# Mutating an antibody Fv against an XRE family transcriptional regulator

The target was an XRE family transcriptional regulator from Conexibacter: MAEPLHRERRALAIAVRELRARRALKQEEVGEAAGLGRNYLTTLESGRTNPSFDALVRIASGLGVPLSELTRIYEERLDD

The starting Fv, with its heavy chain (HC) and light chain (LC) each numbered sequentially, was: VH: QVQLVQSGAEVKKPGSSVKVSCKASGYTSTNYTISWVRQAPGQGLEYLGIINMKSDDTNYNEKFKGRVTITADKSTSTAYMELSSLRSEDTAVYYCARDELISYNNYINLEVWGQGTMVTVSS VL: DVVMTQSPLSLPVTLGQPASISCRSSQSLVDGEGISILYWFQQRPGQSPRRLIYKASNRASGVPDRFSGSGSGTDFTLKISRVEAEDVGVYYCMQSLEFPPTFGQGTKLEIK

Predicted complex (target, then binder):
């Protein structure tokens, strides 16, 4: 059985890291702004978390982008 | 009435380093970023990197990675850009530019610019 | 890095006449909401750049309404409806969708 969603989790981690890095934001700052706690992005950016839809919406808001921009970058990094 | 005031012109020898300062004044918010951009004589603009003045986190243009270091002194609201191993091609005006951090705006806008610092690299 | 290409590189204009500057990107600048993350800057002689247009078509605060931006995707235009003497300088487009932000080569506007 193929490992489910490992490529996808890595692509999401990369997308979140890149969006956060645009303005040199700390993981803790984004997690707090998103209402998800200080350590949430650390775990997500390591590729170990499958966030809920609500969490994705909150992460995009904390990053200062619409969810559509987060998912656009995610899809581009899937092809990498 | 936000202003960015940069340090004065520098003349440097190849192989040395330069450190340019950028002091923010007239600012009512403490949550902002400083970007660095340079312009060689008669040339266009080239982005170097960014620092978050609250957290000291940075992101650099890969072209300059290993030679550029951006730091901050929050007590004086001053950012610094240091470029090492200088070459004649590094002769340029170096600008700082500021963006206010707002949670709903993730893009680098370069809203306010310093006056520029001329760095001349010659033997 | 995203390559930004401007044309013309030199633009002599008669006072009071319109001017148009083109900017093309090597890849789409459209974000997930369909907004193009493209900026225009003006640099007057001896001065720092100043932002004129953000997100392709929005004038920055204090910018006269004779300046307008248009376009989307990969092709963008800055227009000056009636050129004034104070408009002399170099105009740059910049993309900020992908890090690092990258600039066009510049278009030098002169009064002929």
């Amino acid at each position: 059985m193929a490992e489910p969603l490992h490529r996808e989790r890595r692509a999401l981690a990369i997308a979140v890291r890149e969006l956060r890095a645009r303005r040199a934001l700390k993981q803790e700052e984004v997690g707090e702004a998103a209402g998800l706690g200080r350590n949430y992005l650390t775990t997500l950016e390591s590729g170990r978390t499958n966030p809920s839809f609500d969490a994705l919406v909150r992460i995009a808001s904390g990053l200062g982008v619409p969810l559509s921009e987060l998912t656009r970058i995610y899809e581009e990094r899937l092809d990498d | 009435q936000v202003q960015l005031v940069q340090s004065g012109a520098e003349v440097k020898k190849p192989g040395s380093s330069v450190k340019v300062s950028c002091k923010a004044s007239g600012y009512t918010s403490t949550n902002y970023t400083i970007s660095w951009v340079r312009q060689a004589p008669g040339q266009g603009l080239e982005y170097l990197g960014i620092i978050n003045m609250k957290s000291d986190d940075t992101n650099y243009n890969e072209k300059f990675k290993g030679r550029v270091t951006i730091t901050a002194d929050k007590s004086t609201s001053t950012a610094y850009m240091e470029l090492s191993s200088l070459r004649s091609e590094d002769t340029a005006v170096y600008y700082c530019a500021r963006d206010e951090l707002i949670s709903y705006n993730n893009y680098i806008n370069l809203e306010v610019w310093g006056q520029g610092t001329m760095v001349t690299v010659s033997s | 890095d995203v390559v930004m290409t401007q044309s013309p590189l030199s633009l002599p204009v008669t006072l009071g006449q319109p001017a148009s500057i083109s900017c093309r990107s090597s890849q789409s600048l459209v974000d997930g909401e369909g907004i193009s993350i493209l900026y225009w800057f003006q640099q007057r002689p001896g001065q720092s750049p100043r932002r004129l247009i953000y997100k392709a078509s929005n004038r920055a605060s204090g910018v006269p309404d004779r300046f307008s931006g248009s376009g989307s995707g990969t092709d963008f235009t800055l227009k000056i409806s009636r050129v004034e003497a104070e408009d002399v300088g170099v105009y740059y487009c910049m993309q900020s969708l992908e890090f690092p932000p990258t600039f066009g080569q510049g278009t030098k506007l002169e009064i002929k």

Every structure and binding outcome described here was predicted by computation, and none was measured.

## Trial 1: LC Leu97 to Trp

Mutating LC Leu97 to Trp was expected to reduce affinity, so the starting design remained the running best. In CDR-L3, the leucine had rested against target Arg72 while its backbone hydrogen-bonded to target Arg22. The mutant could not be placed reliably on the target, perhaps because the indole ring was too bulky to sit beside these arginines.

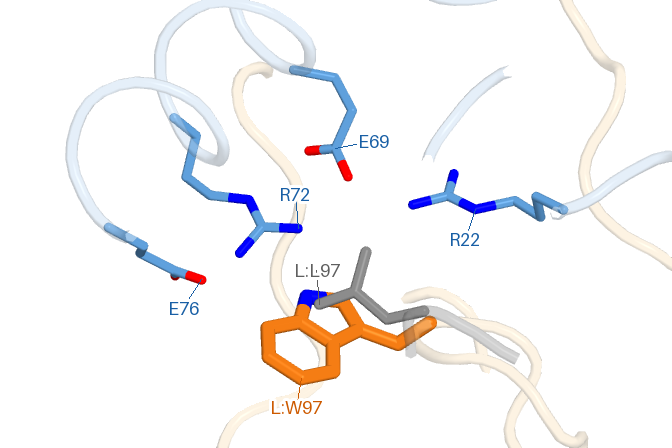
LC Leu97 to Trp, with the old side chain in gray, the new one in orange, and target Arg22, Glu69, Arg72 and Glu76 in blue. In every panel, a dashed line is a polar contact in that particular model; the text goes by what most predictions agree on, which may be fewer bonds.

## Trial 2: HC Ser103 to Val

Computed binding held steady when HC Ser103 was changed to Val, and the mutation was set aside. This CDR-H3 serine had formed a main-chain hydrogen bond with the backbone of target Gly64, whereas valine only grazed target Ser61, Gly64 and Val65. That bond appeared to be dispensable.

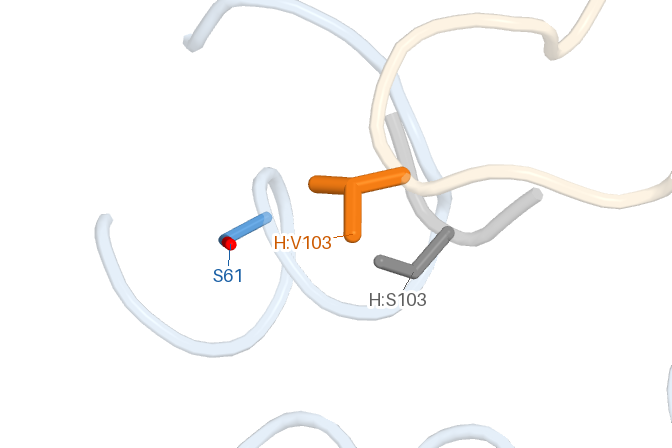
HC Ser103 to Val, shown with target Ser61.

## Trial 3: LC Gly32 to Arg

The predicted effect of LC Gly32 to Arg was negative, and glycine stayed. Its backbone, in CDR-L1, had hydrogen-bonded to Ser68 and Glu69 on a target helix. Arginine might seem a natural partner for the glutamate, but no dependable complex emerged. The loop probably approached the helix too closely to accommodate so long a side chain.

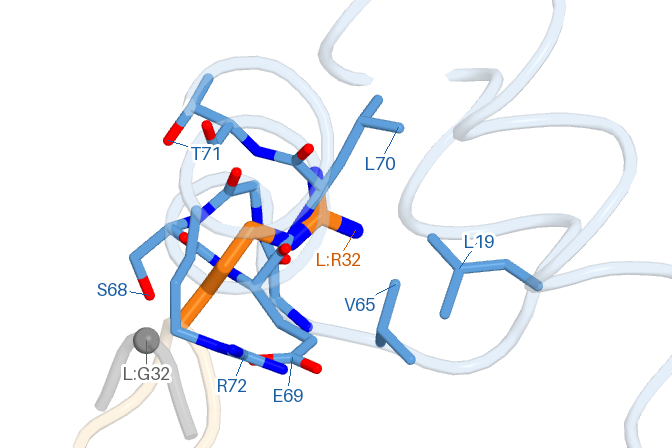
LC Gly32 to Arg, overlaid on the earlier design's pose near target Pro66, Ser68 and Glu69.

## Trial 4: HC Tyr107 to Lys

With HC Tyr107 changed to Lys, predicted affinity fell, and the mutation was dropped. The CDR-H3 tyrosine had lain against target Arg22, while the mutant's binding mode was uncertain. An aromatic ring suits arginine's flat, positively charged end, and lysine would both remove that surface and bring a like charge close.

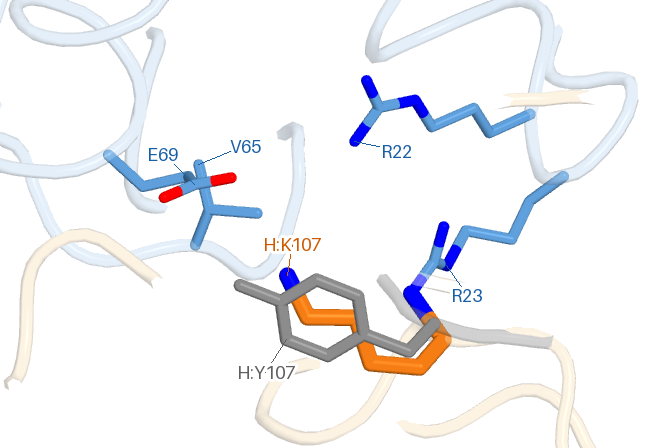
HC Tyr107 to Lys, with target Arg22, Arg23, Val65 and Glu69.

## Trial 5: HC Tyr107 to Gln

Changing HC Tyr107 to Gln was expected to hurt binding, so tyrosine was retained. Its packing on target Arg22 again gave way to a poorly defined complex. Because glutamine is neutral, repulsion could not account for both results at this position, and loss of the ring was the likelier common cause.

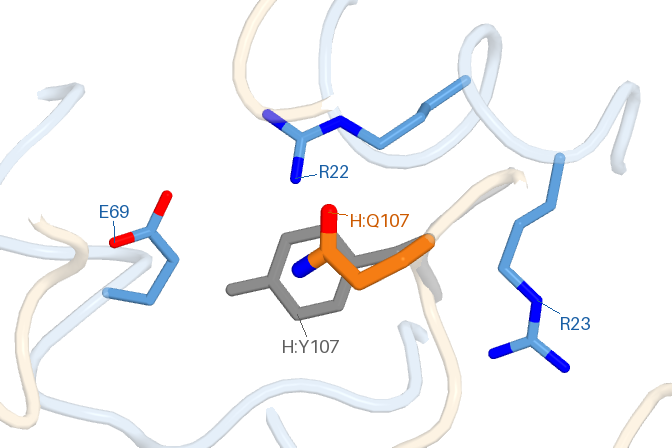
HC Tyr107 to Gln, beside target Arg22, Arg23 and Glu69.

## Trial 6: HC Asn105 to Glu

The mutation HC Asn105 to Glu left predicted affinity about the same and was not kept. Both residues hydrogen-bonded to target Arg23 through the CDR-H3 backbone, a contact that need not depend on the side chain. The new carboxylate formed no salt bridge, and HC Leu101 lost its contact with target Leu25.

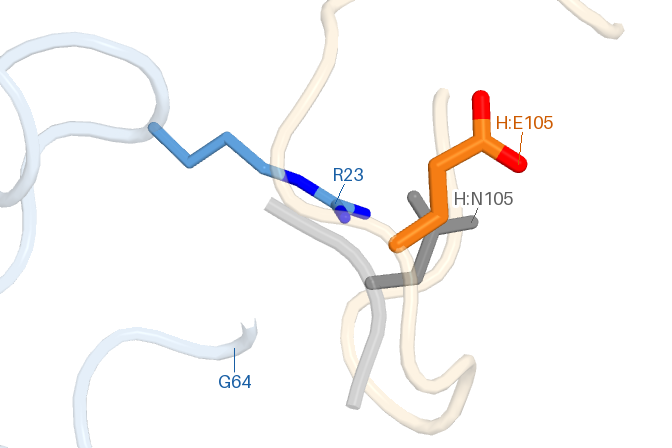
HC Asn105 to Glu, near target Arg23 and Gly64.

## Trial 7: HC Asn106 to Ser

On mutating HC Asn106 to Ser, computed binding went down, and the running best was unchanged. The CDR-H3 asparagine had hydrogen-bonded to target Arg22 and to the backbone of target Leu19, Leu63 and Gly64, the last through its own main chain. It had also nestled against target Arg22, Gly64 and Val65. The mutant found no convincing placement, plausibly because serine was too short to bridge these partners.

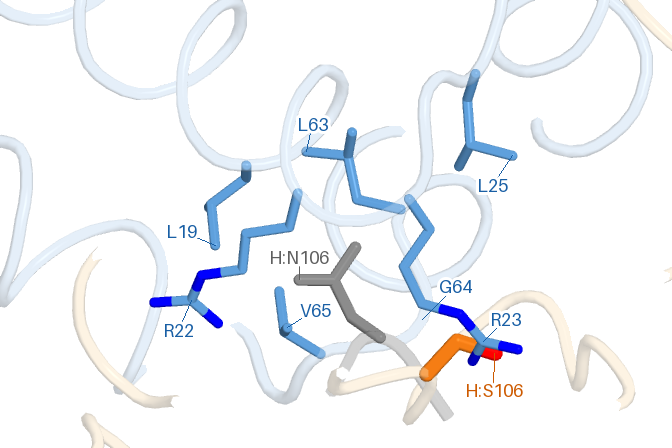
HC Asn106 to Ser, superimposed on the earlier design's pose among target Leu19, Arg22, Leu63, Gly64 and Val65.

## Trial 8: HC Ile50 to Asp

HC Ile50 to Asp was expected to reduce affinity and was discarded. The CDR-H2 isoleucine had made only glancing contact with target Arg22, Arg23 and Ala24, yet the mutant complex could not be modelled with confidence. Such light contacts explained little, although partly burying a charge at a hydrophobic position may have been costly.

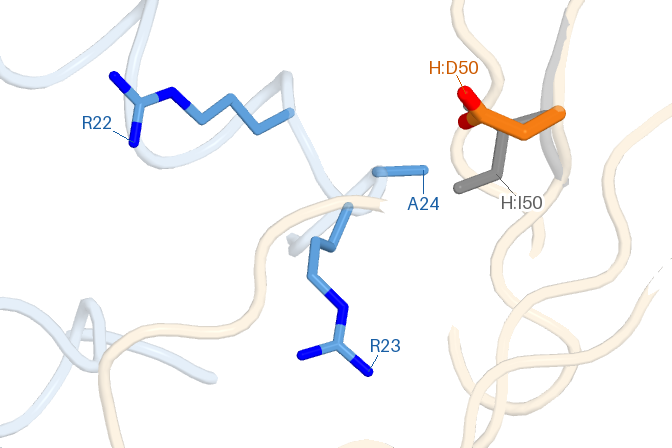
HC Ile50 to Asp, laid onto the earlier design's pose beside target Arg22, Arg23 and Ala24.

## Trial 9: LC Gly32 to Val

When LC Gly32 was mutated to Val, predicted affinity fell, so glycine remained. Its backbone had bonded to target Ser68 and Glu69, but with valine the binding geometry was unresolved. Valine branches right next to the main chain and, like arginine, probably crowded the helix.

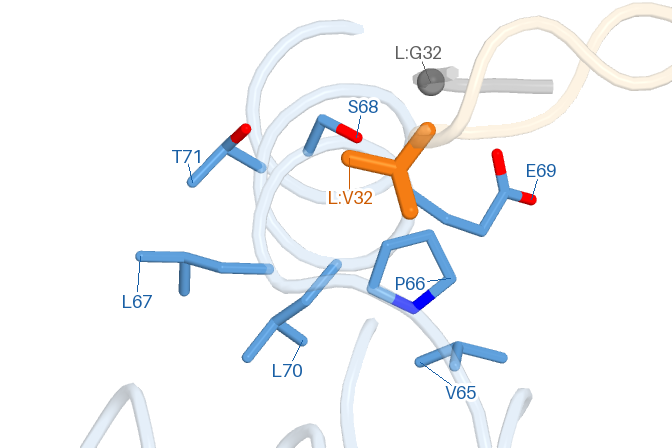
LC Gly32 to Val, placed on the earlier design's pose near target Pro66, Leu67, Ser68 and Glu69.

## Trial 10: HC Asn106 to Tyr

For HC Asn106 to Tyr the predicted effect was negative, and asparagine was kept. No trustworthy arrangement replaced its hydrogen bonds to target Leu19, Arg22, Leu63 and Gly64. Since a smaller and a larger residue had both done worse, the site seemed to favor the size and bonding pattern of asparagine's amide.

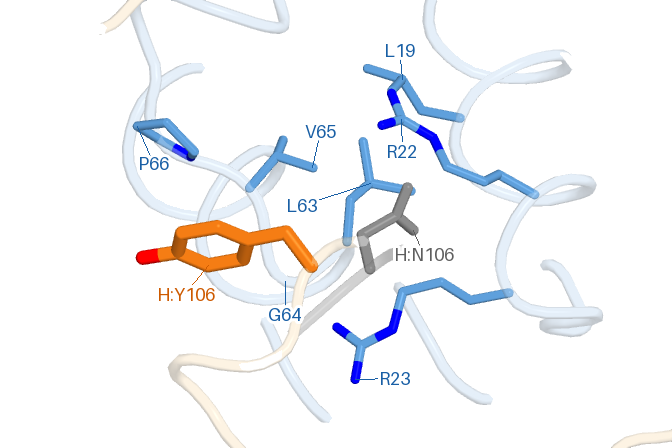
HC Asn106 to Tyr, among target Leu19, Arg22, Arg23, Leu63 and Gly64.

## Trial 11: LC Asp31 to Lys

Changing LC Asp31 to Lys sent computed binding down, leaving the starting design as the running best. The CDR-L1 aspartate had sat close to target Glu69, so reversing its charge might have turned repulsion into attraction. Instead, the Fv's position on the target became uncertain. The contacts did not explain this, though nearby target Arg72 may have disfavored a positive charge.

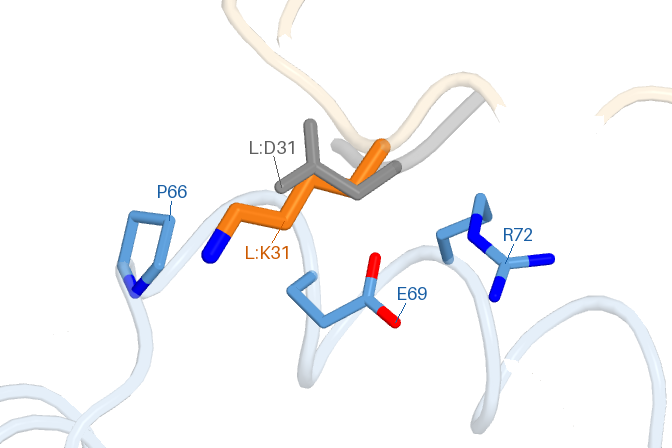
LC Asp31 to Lys, with target Pro66, Glu69 and Arg72.

## Trial 12: HC Asp57 to Gly

Mutating HC Asp57 to Gly was expected to enhance affinity, and this variant became the running best. The CDR-H2 aspartate had pressed against Ala24 and Lys26 in a target loop, which glycine scarcely reached. HC Ser55 gained a hydrogen bond to target Glu29, while HC Asn52 lost its bond to the backbone of target Ala24 and HC Leu101 lost its packing with target Leu25. Removing the side chain may have let CDR-H2 settle into a position that outweighed those losses.

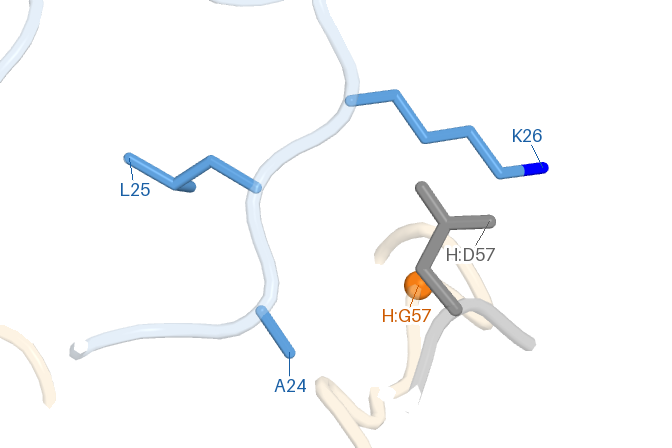
HC Asp57 to Gly, beside target Ala24, Leu25 and Lys26.

## Trial 13: LC Glu98 to Tyr

With LC Glu98 changed to Tyr, predicted affinity rose, and the mutation joined HC Gly57 in the running best. The CDR-L3 glutamate had formed a salt bridge with target Arg77 but lay near the like charges of target Glu18 and Glu76. Tyrosine hydrogen-bonded to target Arg72 and Glu76 and leaned on the latter. Elsewhere, HC Asn106 and the backbone of HC Ser103 gained hydrogen bonds to target Arg23. A neutral ring with a hydroxyl probably suited this patch of mixed charges better than an acid did.

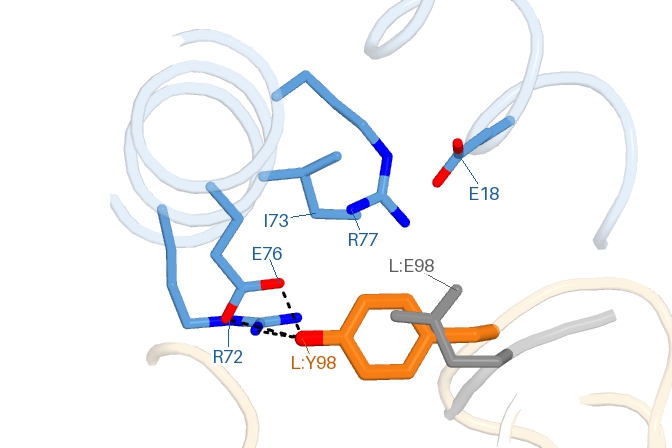
LC Glu98 to Tyr, among target Glu18, Arg72, Ile73, Glu76 and Arg77.

## Trial 14: HC Leu101 to Ile

HC Leu101 to Ile made no appreciable difference to computed binding and was not carried forward. Either isomer packed against target Arg23 from CDR-H3. The bonds from HC Ser103 and HC Asn106 to that arginine disappeared, suggesting that they contributed little.

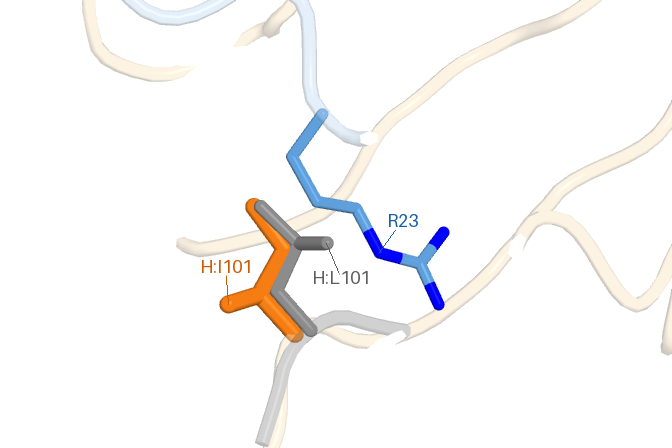
HC Leu101 to Ile, next to target Arg23.

## Trial 15: HC Thr58 to Tyr

The predicted effect of HC Thr58 to Tyr was neutral, so threonine stayed. Old and new residues alike merely brushed target Ala24, and HC Asn106 lost its hydrogen bond to target Arg23. This CDR-H2 position seemed too peripheral for a larger side chain to add useful contact.

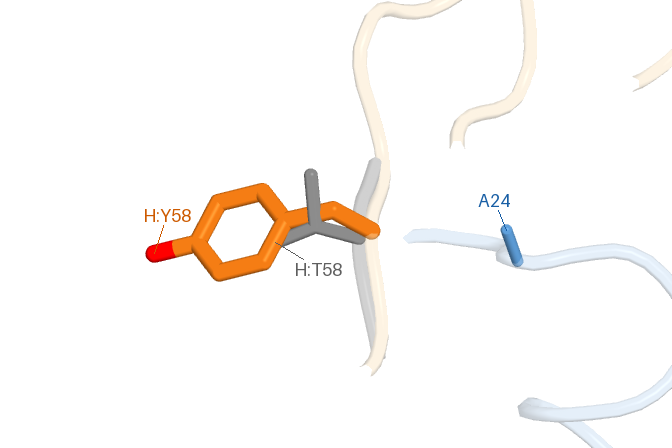
HC Thr58 to Tyr, shown with target Ala24.

## Trial 16: LC Gly32 to Ser

On mutating LC Gly32 to Ser, computed binding went up, and serine entered the running best. Glycine had by now kept only its backbone hydrogen bond to target Glu69. Serine preserved it, added bonds to target Ser68 and Glu69, including the latter's backbone, and fitted against both residues. LC Glu33 lost contact with target Pro66, and HC Asn106 lost its bond to target Arg23. Unlike arginine or valine, serine was apparently small enough to fit while offering a hydroxyl to the polar end of the helix.

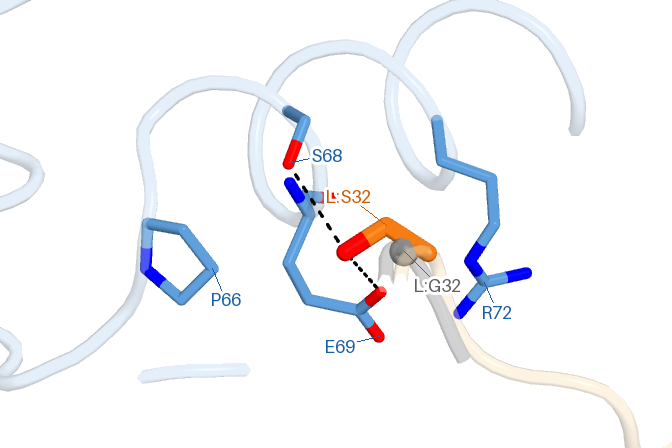
LC Gly32 to Ser, near target Pro66, Ser68, Glu69 and Arg72.

## Trial 17: HC Tyr107 to Phe

Changing HC Tyr107 to Phe left predicted affinity essentially level, and tyrosine was retained. In the running best, tyrosine both lay against target Arg22 and hydrogen-bonded to it. Phenylalanine kept only the packing, and LC Asp31 came close to the like charge of target Glu69. Taken with the lysine and glutamine results, this implied that the ring mattered more than its hydroxyl.

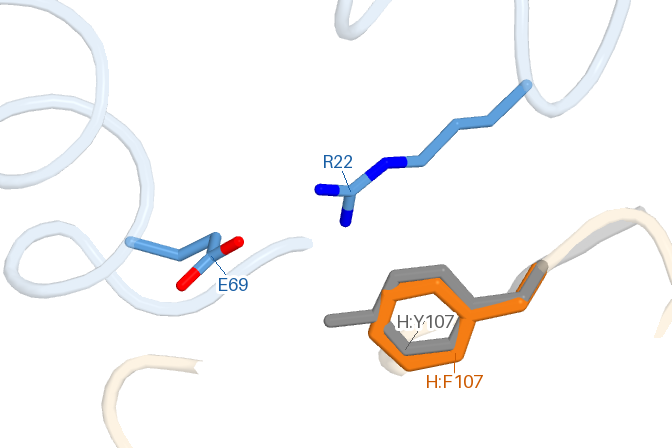
HC Tyr107 to Phe, beside target Arg22 and Glu69.

## Trial 18: HC Gly57 to Ala

HC Gly57 to Ala was expected to reduce affinity sharply and was rejected. Glycine had only skimmed target Ala24 and Lys26, whereas alanine pressed on target Leu25 and Lys26. HC Asn52 shifted its hydrogen bond from the backbone of target Arg23 to that of Ala24. Farther away, HC Leu101 lost its packing with target Arg23, as did HC Tyr104 with target Pro66. Even a methyl group may have displaced CDR-H2 and, with it, CDR-H3, consistent with glycine's earlier advantage over aspartate.

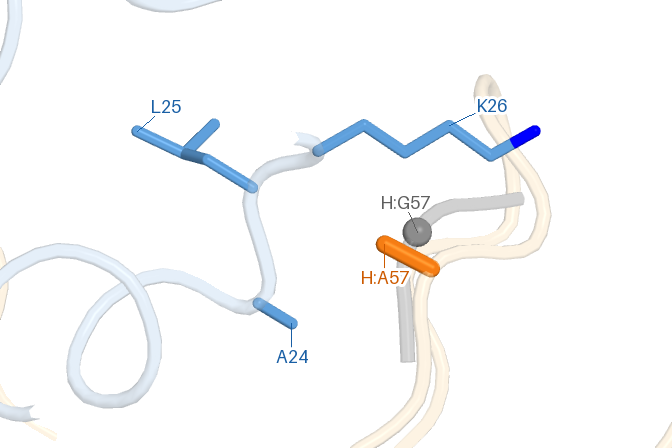
HC Gly57 to Ala, with target Ala24, Leu25 and Lys26.

## The design with HC Asp57 to Gly, LC Glu98 to Tyr and LC Gly32 to Ser

The best design overall came from trial 16 and carried these three mutations. Its predicted binding was far better than that of the starting Fv, and its interface was modelled with confidence.

Its sequence was: VH: QVQLVQSGAEVKKPGSSVKVSCKASGYTSTNYTISWVRQAPGQGLEYLGIINMKSDGTNYNEKFKGRVTITADKSTSTAYMELSSLRSEDTAVYYCARDELISYNNYINLEVWGQGTMVTVSS VL: DVVMTQSPLSLPVTLGQPASISCRSSQSLVDSEGISILYWFQQRPGQSPRRLIYKASNRASGVPDRFSGSGSGTDFTLKISRVEAEDVGVYYCMQSLYFPPTFGQGTKLEIK

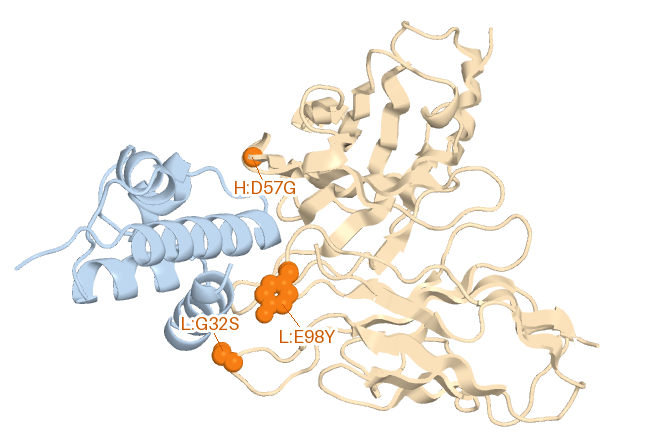
The whole final complex, with the target in pale blue, the Fv in pale orange, and the side chains that differ from the start as orange spheres.

## What the predictions favored

The modelled interface centered on target Ala21 to Ala24. Target Arg22 was held by HC Tyr107 and the backbone of LC Leu97, while HC Leu101 and HC Asn106 packed against target Arg23 and HC Asn52 bonded to its backbone. HC Ile50 and HC Asn52 covered target Ala24, and HC Asn59 and LC Phe99 met target Ala21. Here the predictions favored an aromatic ring at HC 107, an aliphatic residue at HC 50 and LC 97, and either leucine or isoleucine at HC 101. Asparagine was preferred at HC 106, although it was tested only in the starting design and its original hydrogen bonds were absent from the final model.

Around that center, the predictions favored no side chain at HC 57 beside the target loop, a small hydroxyl-bearing residue at LC 32 against target Ser68 and Glu69, and a neutral, polar aromatic at LC 98 near target Arg72 and Arg77. They disfavored long or branched residues at LC 32, extra bulk at LC 97, and loss of the ring at HC 107. They also argued against matching charges by proximity alone, since acids at HC 50 and HC 105 and bases at LC 31 and LC 32 all lay near opposite charges on the target, yet none raised predicted affinity.